Engineer: This site on the Mor transcription activator domain-containing protein asks a binder to satisfy exposed backbone along a strand, cover hydrophobic patches and complement a helical region rich in arginine and lysine. Which side chains suit each part?

The target sequence is MIYKNGRDVLPPSLLKELQKYVQGELVYIPKPSDRRASWGEVSGTRKLLAERNEEIYRFFTSGWTIMDLEKKYHLSGESIRKIIVKTR

The starting minibinder, 94 residues long, is SKEERLRELAYMKAIEAAGIEIDDIDKVDGGLSEITDKDGNRYYLIVLQFTDENGNEKTEVFLLKVLSDTEVELLFEPEISPSLFGQKVYEPPQ

Computed backbone of the complex, before any changes:
């Protein structure tokens, strides 16, 4: 196990946002191979994405504007428009 | 479980920020770590590795904050050296 001093190796923006580490605590920096897509995990995230897209479509057809949806979902207008087109 | 659902939601938010289409998520590698700060705020640090529309392999890192049992918010995309992937880092004692 390899330990690194966070103040020496982490970007200042990350350190600032975390306010302060719990002293003496370890923060694990993930790697891409940590989670090879398993059926359950990919399925769950995919299902959430599909549900969100259906919800966006329903709000849009009910009269919500693209700007309303951008604010609600924290997505760009381009992303919202793509979702509406693809979810039809 | 609630925790499993939060991790799935965090991955969803990162995938959205990376611009990865729902049809492509099977092709994405990733990893997740949970962080709790001194004030009890909870975060997810997520790395995604994927191929973009131009065929270039990308590795992007995302910091998300847990707002409730059902809500996470993407804060920003920290620049982390690839040499740190898979490493543990700590704050030294004062």
């Amino acid at each position: 196990m390899i330990y690194k001093n966070g103040r020496d190796v982490l970007p200042p923006s990350l350190l600032k946002e975390l306010q302060k580490y719990v002293q003496g605590e370890l923060v694990y920096i993930p790697k891409p191979s940590d989670r090879r897509a398993s059926w359950g995990e990919v399925s769950g995230t995919r299902k959430l994405l599909a549900e969100r897209n259906e919800e966006i479509y329903r709000f849009f057809t009910s009269g919500w504007t693209i700007m309303d949806l951008e604010k609600k979902y924290h997505l760009s207008g381009e992303s919202i428009r793509k979702i509406i087109v693809k979810t039809r | 479980s609630k925790e499993e659902r939060l991790r799935e939601l965090a991955y969803m938010k990162a995938i959205e920020a990376a611009g990865i289409e729902i049809d492509d998520i099977d092709k994405v590698d990733g990893g997740l770590s949970e962080i709790t700060d001194k004030d009890g705020n909870r975060y997810y640090l997520i790395v995604l590795q994927f191929t973009d529309e131009n065929g270039n392999e990308k590795t992007e890192v995302f910091l998300l904050k847990v707002l409730s049992d059902t809500e996470v918010e993407l804060l920003f995309e920290p620049e982390i050296s690839p040499s740190l992937f898979g490493q543990k880092v700590y704050e030294p004692p004062q």

Analyst: All structures here are computed, and the rankings come from predictions of the interface, with no affinity measured. Each edit changes the binder and is compared with the running best, initially that starting design.

Engineer: What does V47D do in strand 2?

Analyst: It ranks lower, so valine stays. V47 rests against target P30, K31 and P32, whereas the aspartate variant cannot be placed reliably. Burying a carboxylate against two proline rings is probably costly.

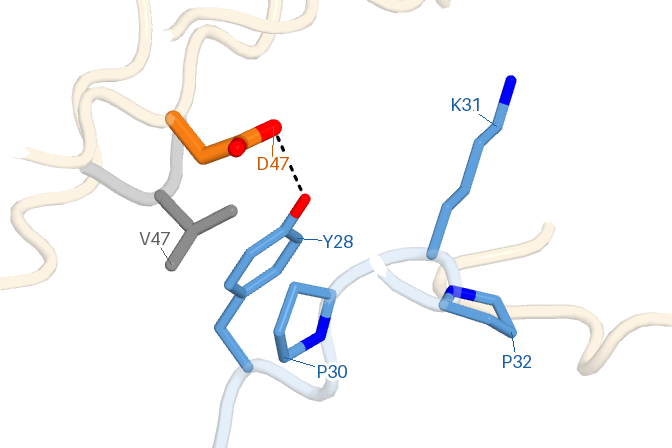
V47D is shown near target P30, K31 and P32, with the old side chain gray, the new one orange and target residues blue. Throughout, dashed lines are the polar contacts of just the one model drawn; some don't hold up in repeat predictions, and the text doesn't count them.

Engineer: How about E16D+D29Y, in helix 1 and strand 1?

Analyst: The pair ranks higher and becomes the running best. The shorter D16 keeps the salt bridge to target R52 and contact with L75, but leaves L49. Binder position 29 trades contact with target P32 and a salt bridge to R36 for packing along D34, R35 and R36, plus a hydrogen bond to R36. Tyrosine offers both a broad ring and a polar tip, but this trial cannot apportion credit.

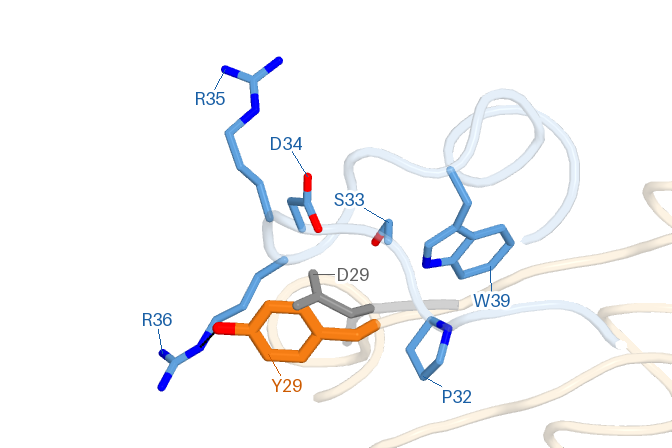
D29Y is shown with target P32, D34, R35 and R36.

Engineer: And E4W, in helix 1?

Analyst: It ranks about level and is set aside. E4 has no consistent partner, while tryptophan reaches target G40 and E41, apparently too peripheral a contact to matter.

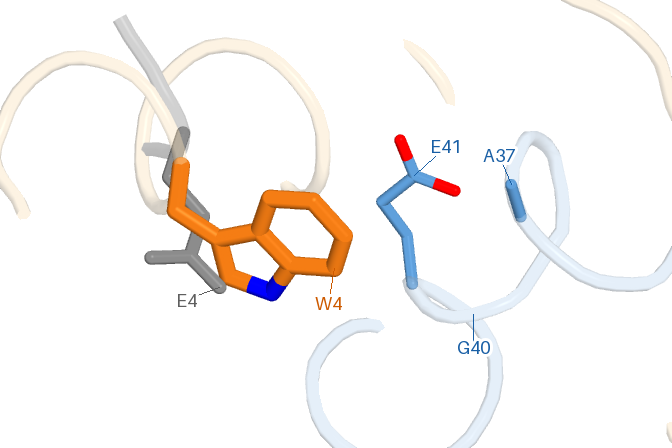
E4W is shown beside target A37, G40 and E41.

Engineer: What happens with E91I, in strand 5?

Analyst: The design ranks higher, and I91 is carried forward. Both residues make backbone hydrogen bonds to target G24 and E25. Glutamate lies against target V22 alone, while isoleucine also reaches L18, Q19 and Q23. A branched hydrocarbon probably suits this partly hydrophobic patch better than a charge does. Binder I35, D37 and K38 also gain contacts with target E25.

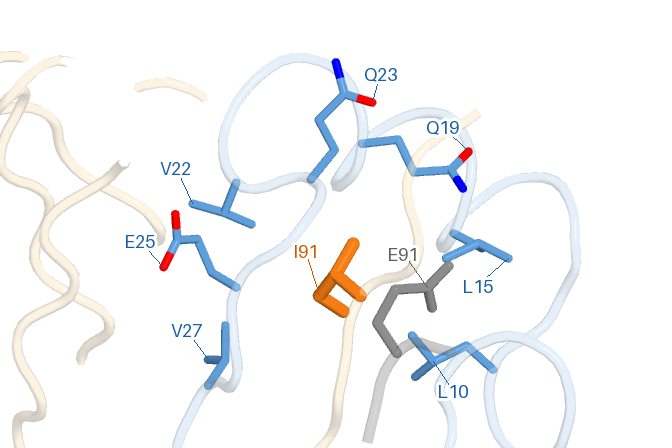
E91I is shown among target L15, Q19, V22, Q23 and E25.

Engineer: What about the loop edit E21D?

Analyst: The rank hardly moves, so E21 stays. Glutamate forms salt bridges with target K82 and K86, and the shorter aspartate only with K86. One bridge may suffice.

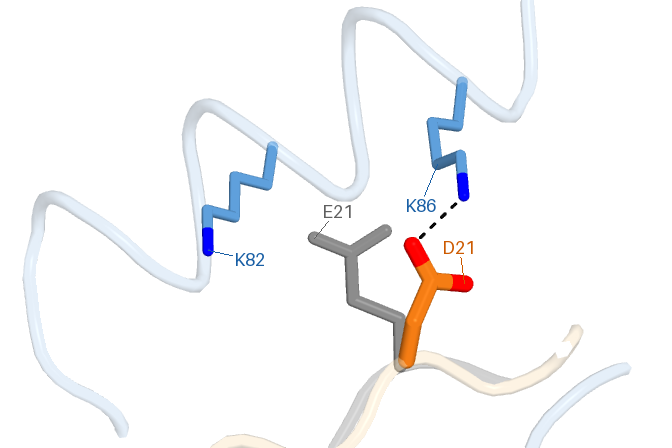
E21D is shown with target K82 and K86.

Engineer: How does Y11L+I35L fare, in helix 1 and strand 1?

Analyst: It ranks about the same, and neither edit is kept. Binder position 11 moves from target W39 to E41, V42 and T45. Binder position 35 holds target V22 and E25 but loses V27. Leucine may serve at both places, or the effects may cancel.

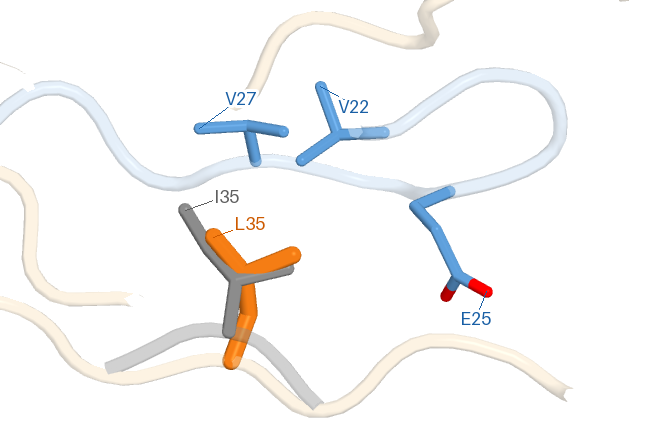
I35L is shown against target V22, E25 and V27.

Engineer: And Y29K, in strand 1?

Analyst: The ranking is essentially unchanged, so tyrosine remains. In the running best, Y29 touches target P32 and R36. Lysine keeps only the proline contact, suggesting that packing against the arginine is dispensable.

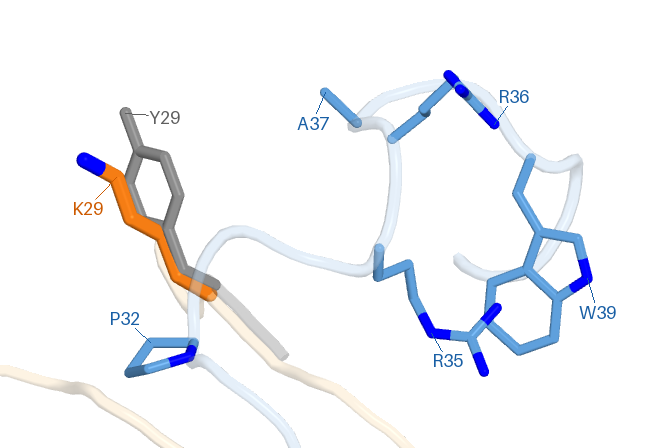
Y29K is shown near target P32, R35 and R36.

Engineer: What does K88R do in strand 5?

Analyst: It comes out about even and is left behind. Arginine retains the contacts with target Y3 and L26 and adds M1 and Y28. Both residues pair their backbone with target K4, which may matter more than extra reach.

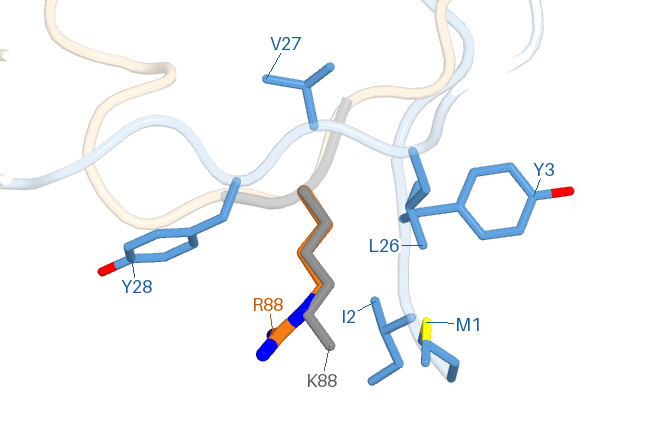
K88R is shown with target M1, Y3, L26 and Y28.

Engineer: What about Y29D, restoring the starting residue?

Analyst: That ranks about level too, and Y29 stays. Both side chains lie against target P32 and R36. Tyrosine is apparently unnecessary in this background, which hints that E16D mattered in the earlier pair, though that edit is never tried alone.

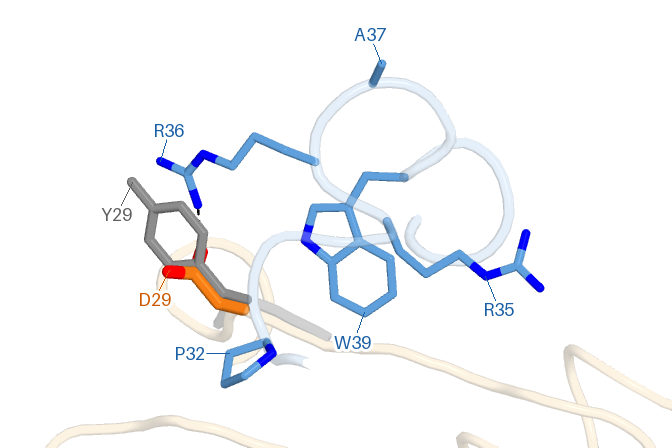
Y29D is shown beside target P32, R36 and A37.

Engineer: And Y29L+Q87M, in strands 1 and 5?

Analyst: There is no real shift in rank, so neither is adopted. Leucine keeps target P32 and loses R36. Methionine, like glutamine, touches target K4 and pairs with the backbone of target I29, a bond that needs no side-chain amide.

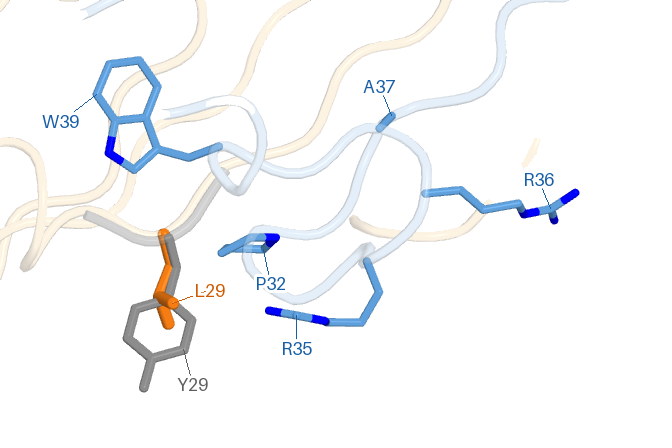
Y29L is shown with target P32, R36 and W39.

Engineer: How does I25E do in helix 2?

Analyst: It roughly ties with the running best, which keeps I25. Isoleucine contacts target R46 and L49. Glutamate gives up the leucine but stays against the arginine and hydrogen-bonds to its backbone, perhaps compensating for the lost packing.

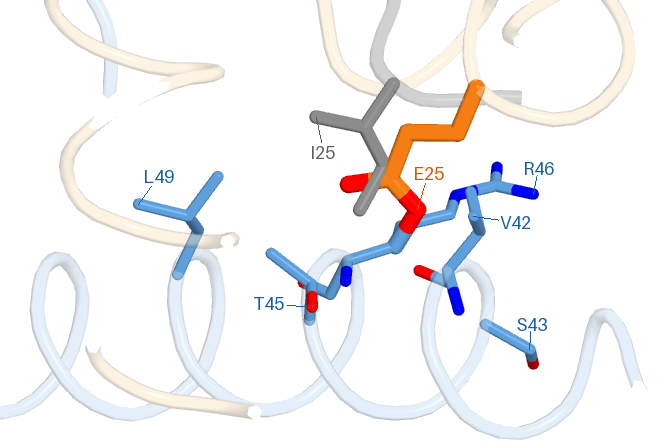
I25E is shown near target V42, R46 and L49.

Engineer: What about E21W+V28F, both in loops?

Analyst: Together they rank lower and are dropped. Tryptophan lies against target K82, I83 and K86 but sacrifices both salt bridges. Binder V28 has a backbone hydrogen bond to target W39, while phenylalanine finds no lasting contact. Either loss could be responsible.

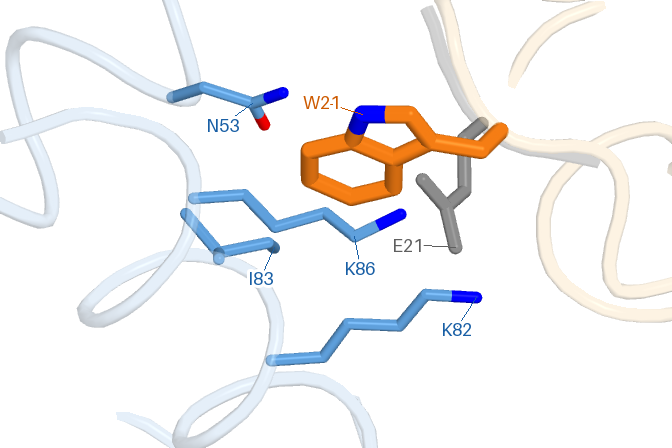
E21W is shown with target N53, K82, I83 and K86.

Engineer: And T36R, in strand 1?

Analyst: Arginine ranks lower, so threonine stays. Both only graze target E25, so their own contacts do not explain the result. Elsewhere, binder D37 loses target E25, and binder I25 shifts from target L49 to T45.

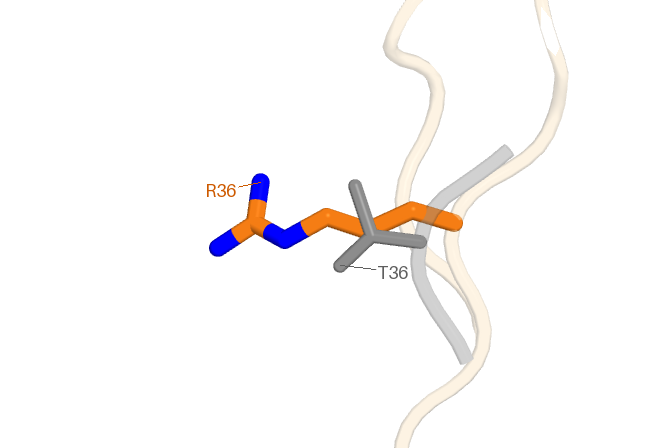
T36R is shown with no target residue close enough to be drawn.

Engineer: What does S33L do on the same strand?

Analyst: It ranks far lower and is discarded. Binder S33 sits against target Y28 and hydrogen-bonds to its backbone. Leucine has no hydroxyl and touches target P30 instead. Binder I35 also loses target E25 and V27, and binder D37 loses target E25. The missing bond and added bulk probably unsettle this stretch of the interface.

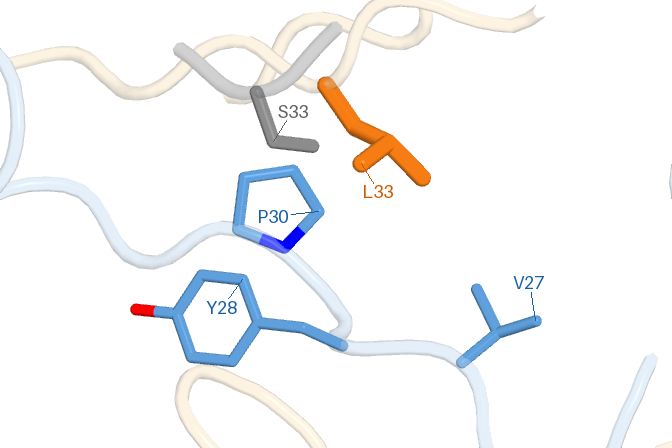
S33L is shown beside target V27, Y28 and P30.

Engineer: How about I25W, in helix 2?

Analyst: Its rank is much the same, and I25 remains. Tryptophan keeps target L49 and loses R46, the reverse of glutamate. This position seems tolerant of both size and charge.

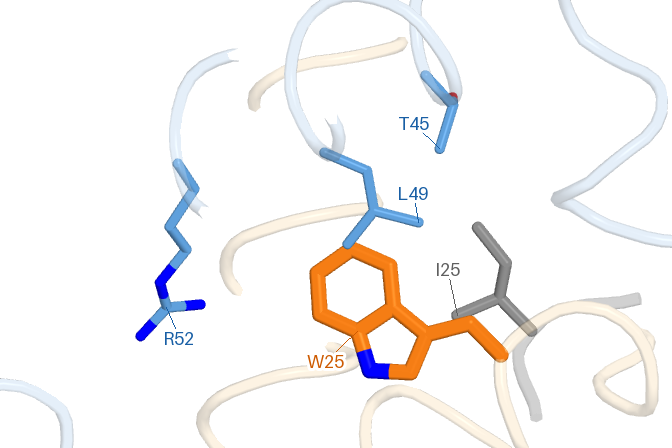
I25W is shown near target T45, L49 and R52, with the old binder laid onto the new pose.

Engineer: What happens with E8A, in helix 1?

Analyst: Alanine ranks higher and joins the running best. Both residues touch target E41 and G44 and make a backbone hydrogen bond to T45, so the gain may come from removing a negative charge beside target E41. Binder Y11 also gains target T45, and binder V28 pairs with the backbone of target A37, although two contacts elsewhere disappear.

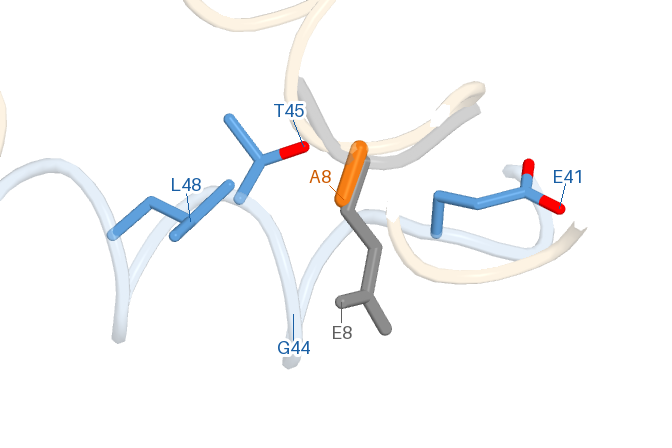
E8A is shown with target E41, G44, T45 and L48.

Engineer: And R7M+F85Y, in helix 1 and a loop?

Analyst: This trial ranks lower, and neither edit is kept. Methionine loses R7's salt bridge to target E41 and finds no stable partner. Binder position 85 moves from target I29 to K31 and P32, while binder V28 loses its backbone bonds to target A37 and W39. Losing the charge pair is a plausible cause, but neither edit is isolated.

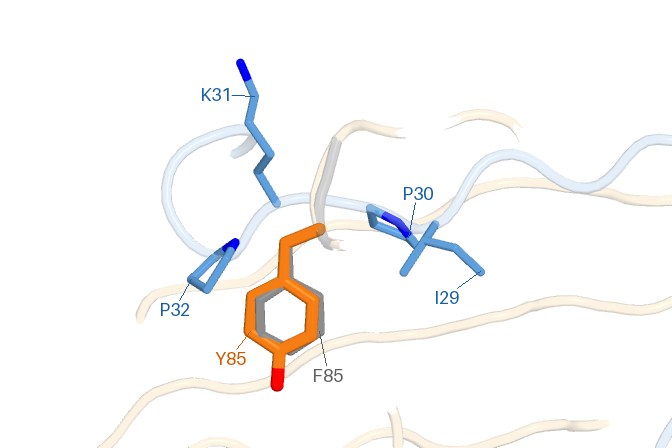
F85Y is shown near target I29, P30, K31 and P32.

Engineer: Which design is best overall?

Analyst: The one carrying E8A+E16D+D29Y+E91I. It ranks far higher than the start, and its interface is predicted with confidence.

Its sequence is SKEERLRALAYMKAIDAAGIEIDDIDKVYGGLSEITDKDGNRYYLIVLQFTDENGNEKTEVFLLKVLSDTEVELLFEPEISPSLFGQKVYIPPQ

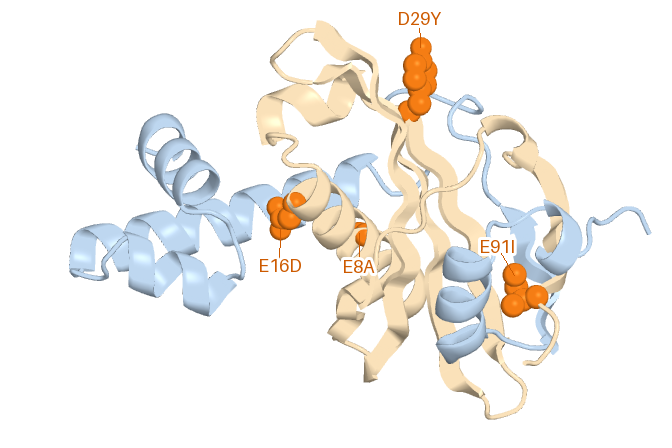
The whole final complex is shown with the target pale blue, the binder pale orange and side chains that differ from the start as orange spheres.

Engineer: So what does this target want from a binder?

Analyst: The predictions favor an extended interface in which binder residues 86 to 91 pair with the target's backbone, supported by a hydrophobic side chain at 91 against target L18 and V22. They favor a small hydrogen-bonding serine at binder position 33, nonpolar valine at 47 against the target's prolines, and alanine over glutamate at 8.

The best model also places acids at binder positions 16, 21 and 26 opposite target R52, the K82 and K86 pair, and R46, respectively, with binder R7 opposite target E41. Support for these is less direct, since no trial removes one of those charges alone.

Binder positions 4, 25, 29 and 88 tolerate the replacements tried, and extra contacts alone do not ensure better predicted binding. The predictions argue most strongly against leucine at 33, and also against aspartate at 47, arginine at 36, and the combinations E21W+V28F and R7M+F85Y.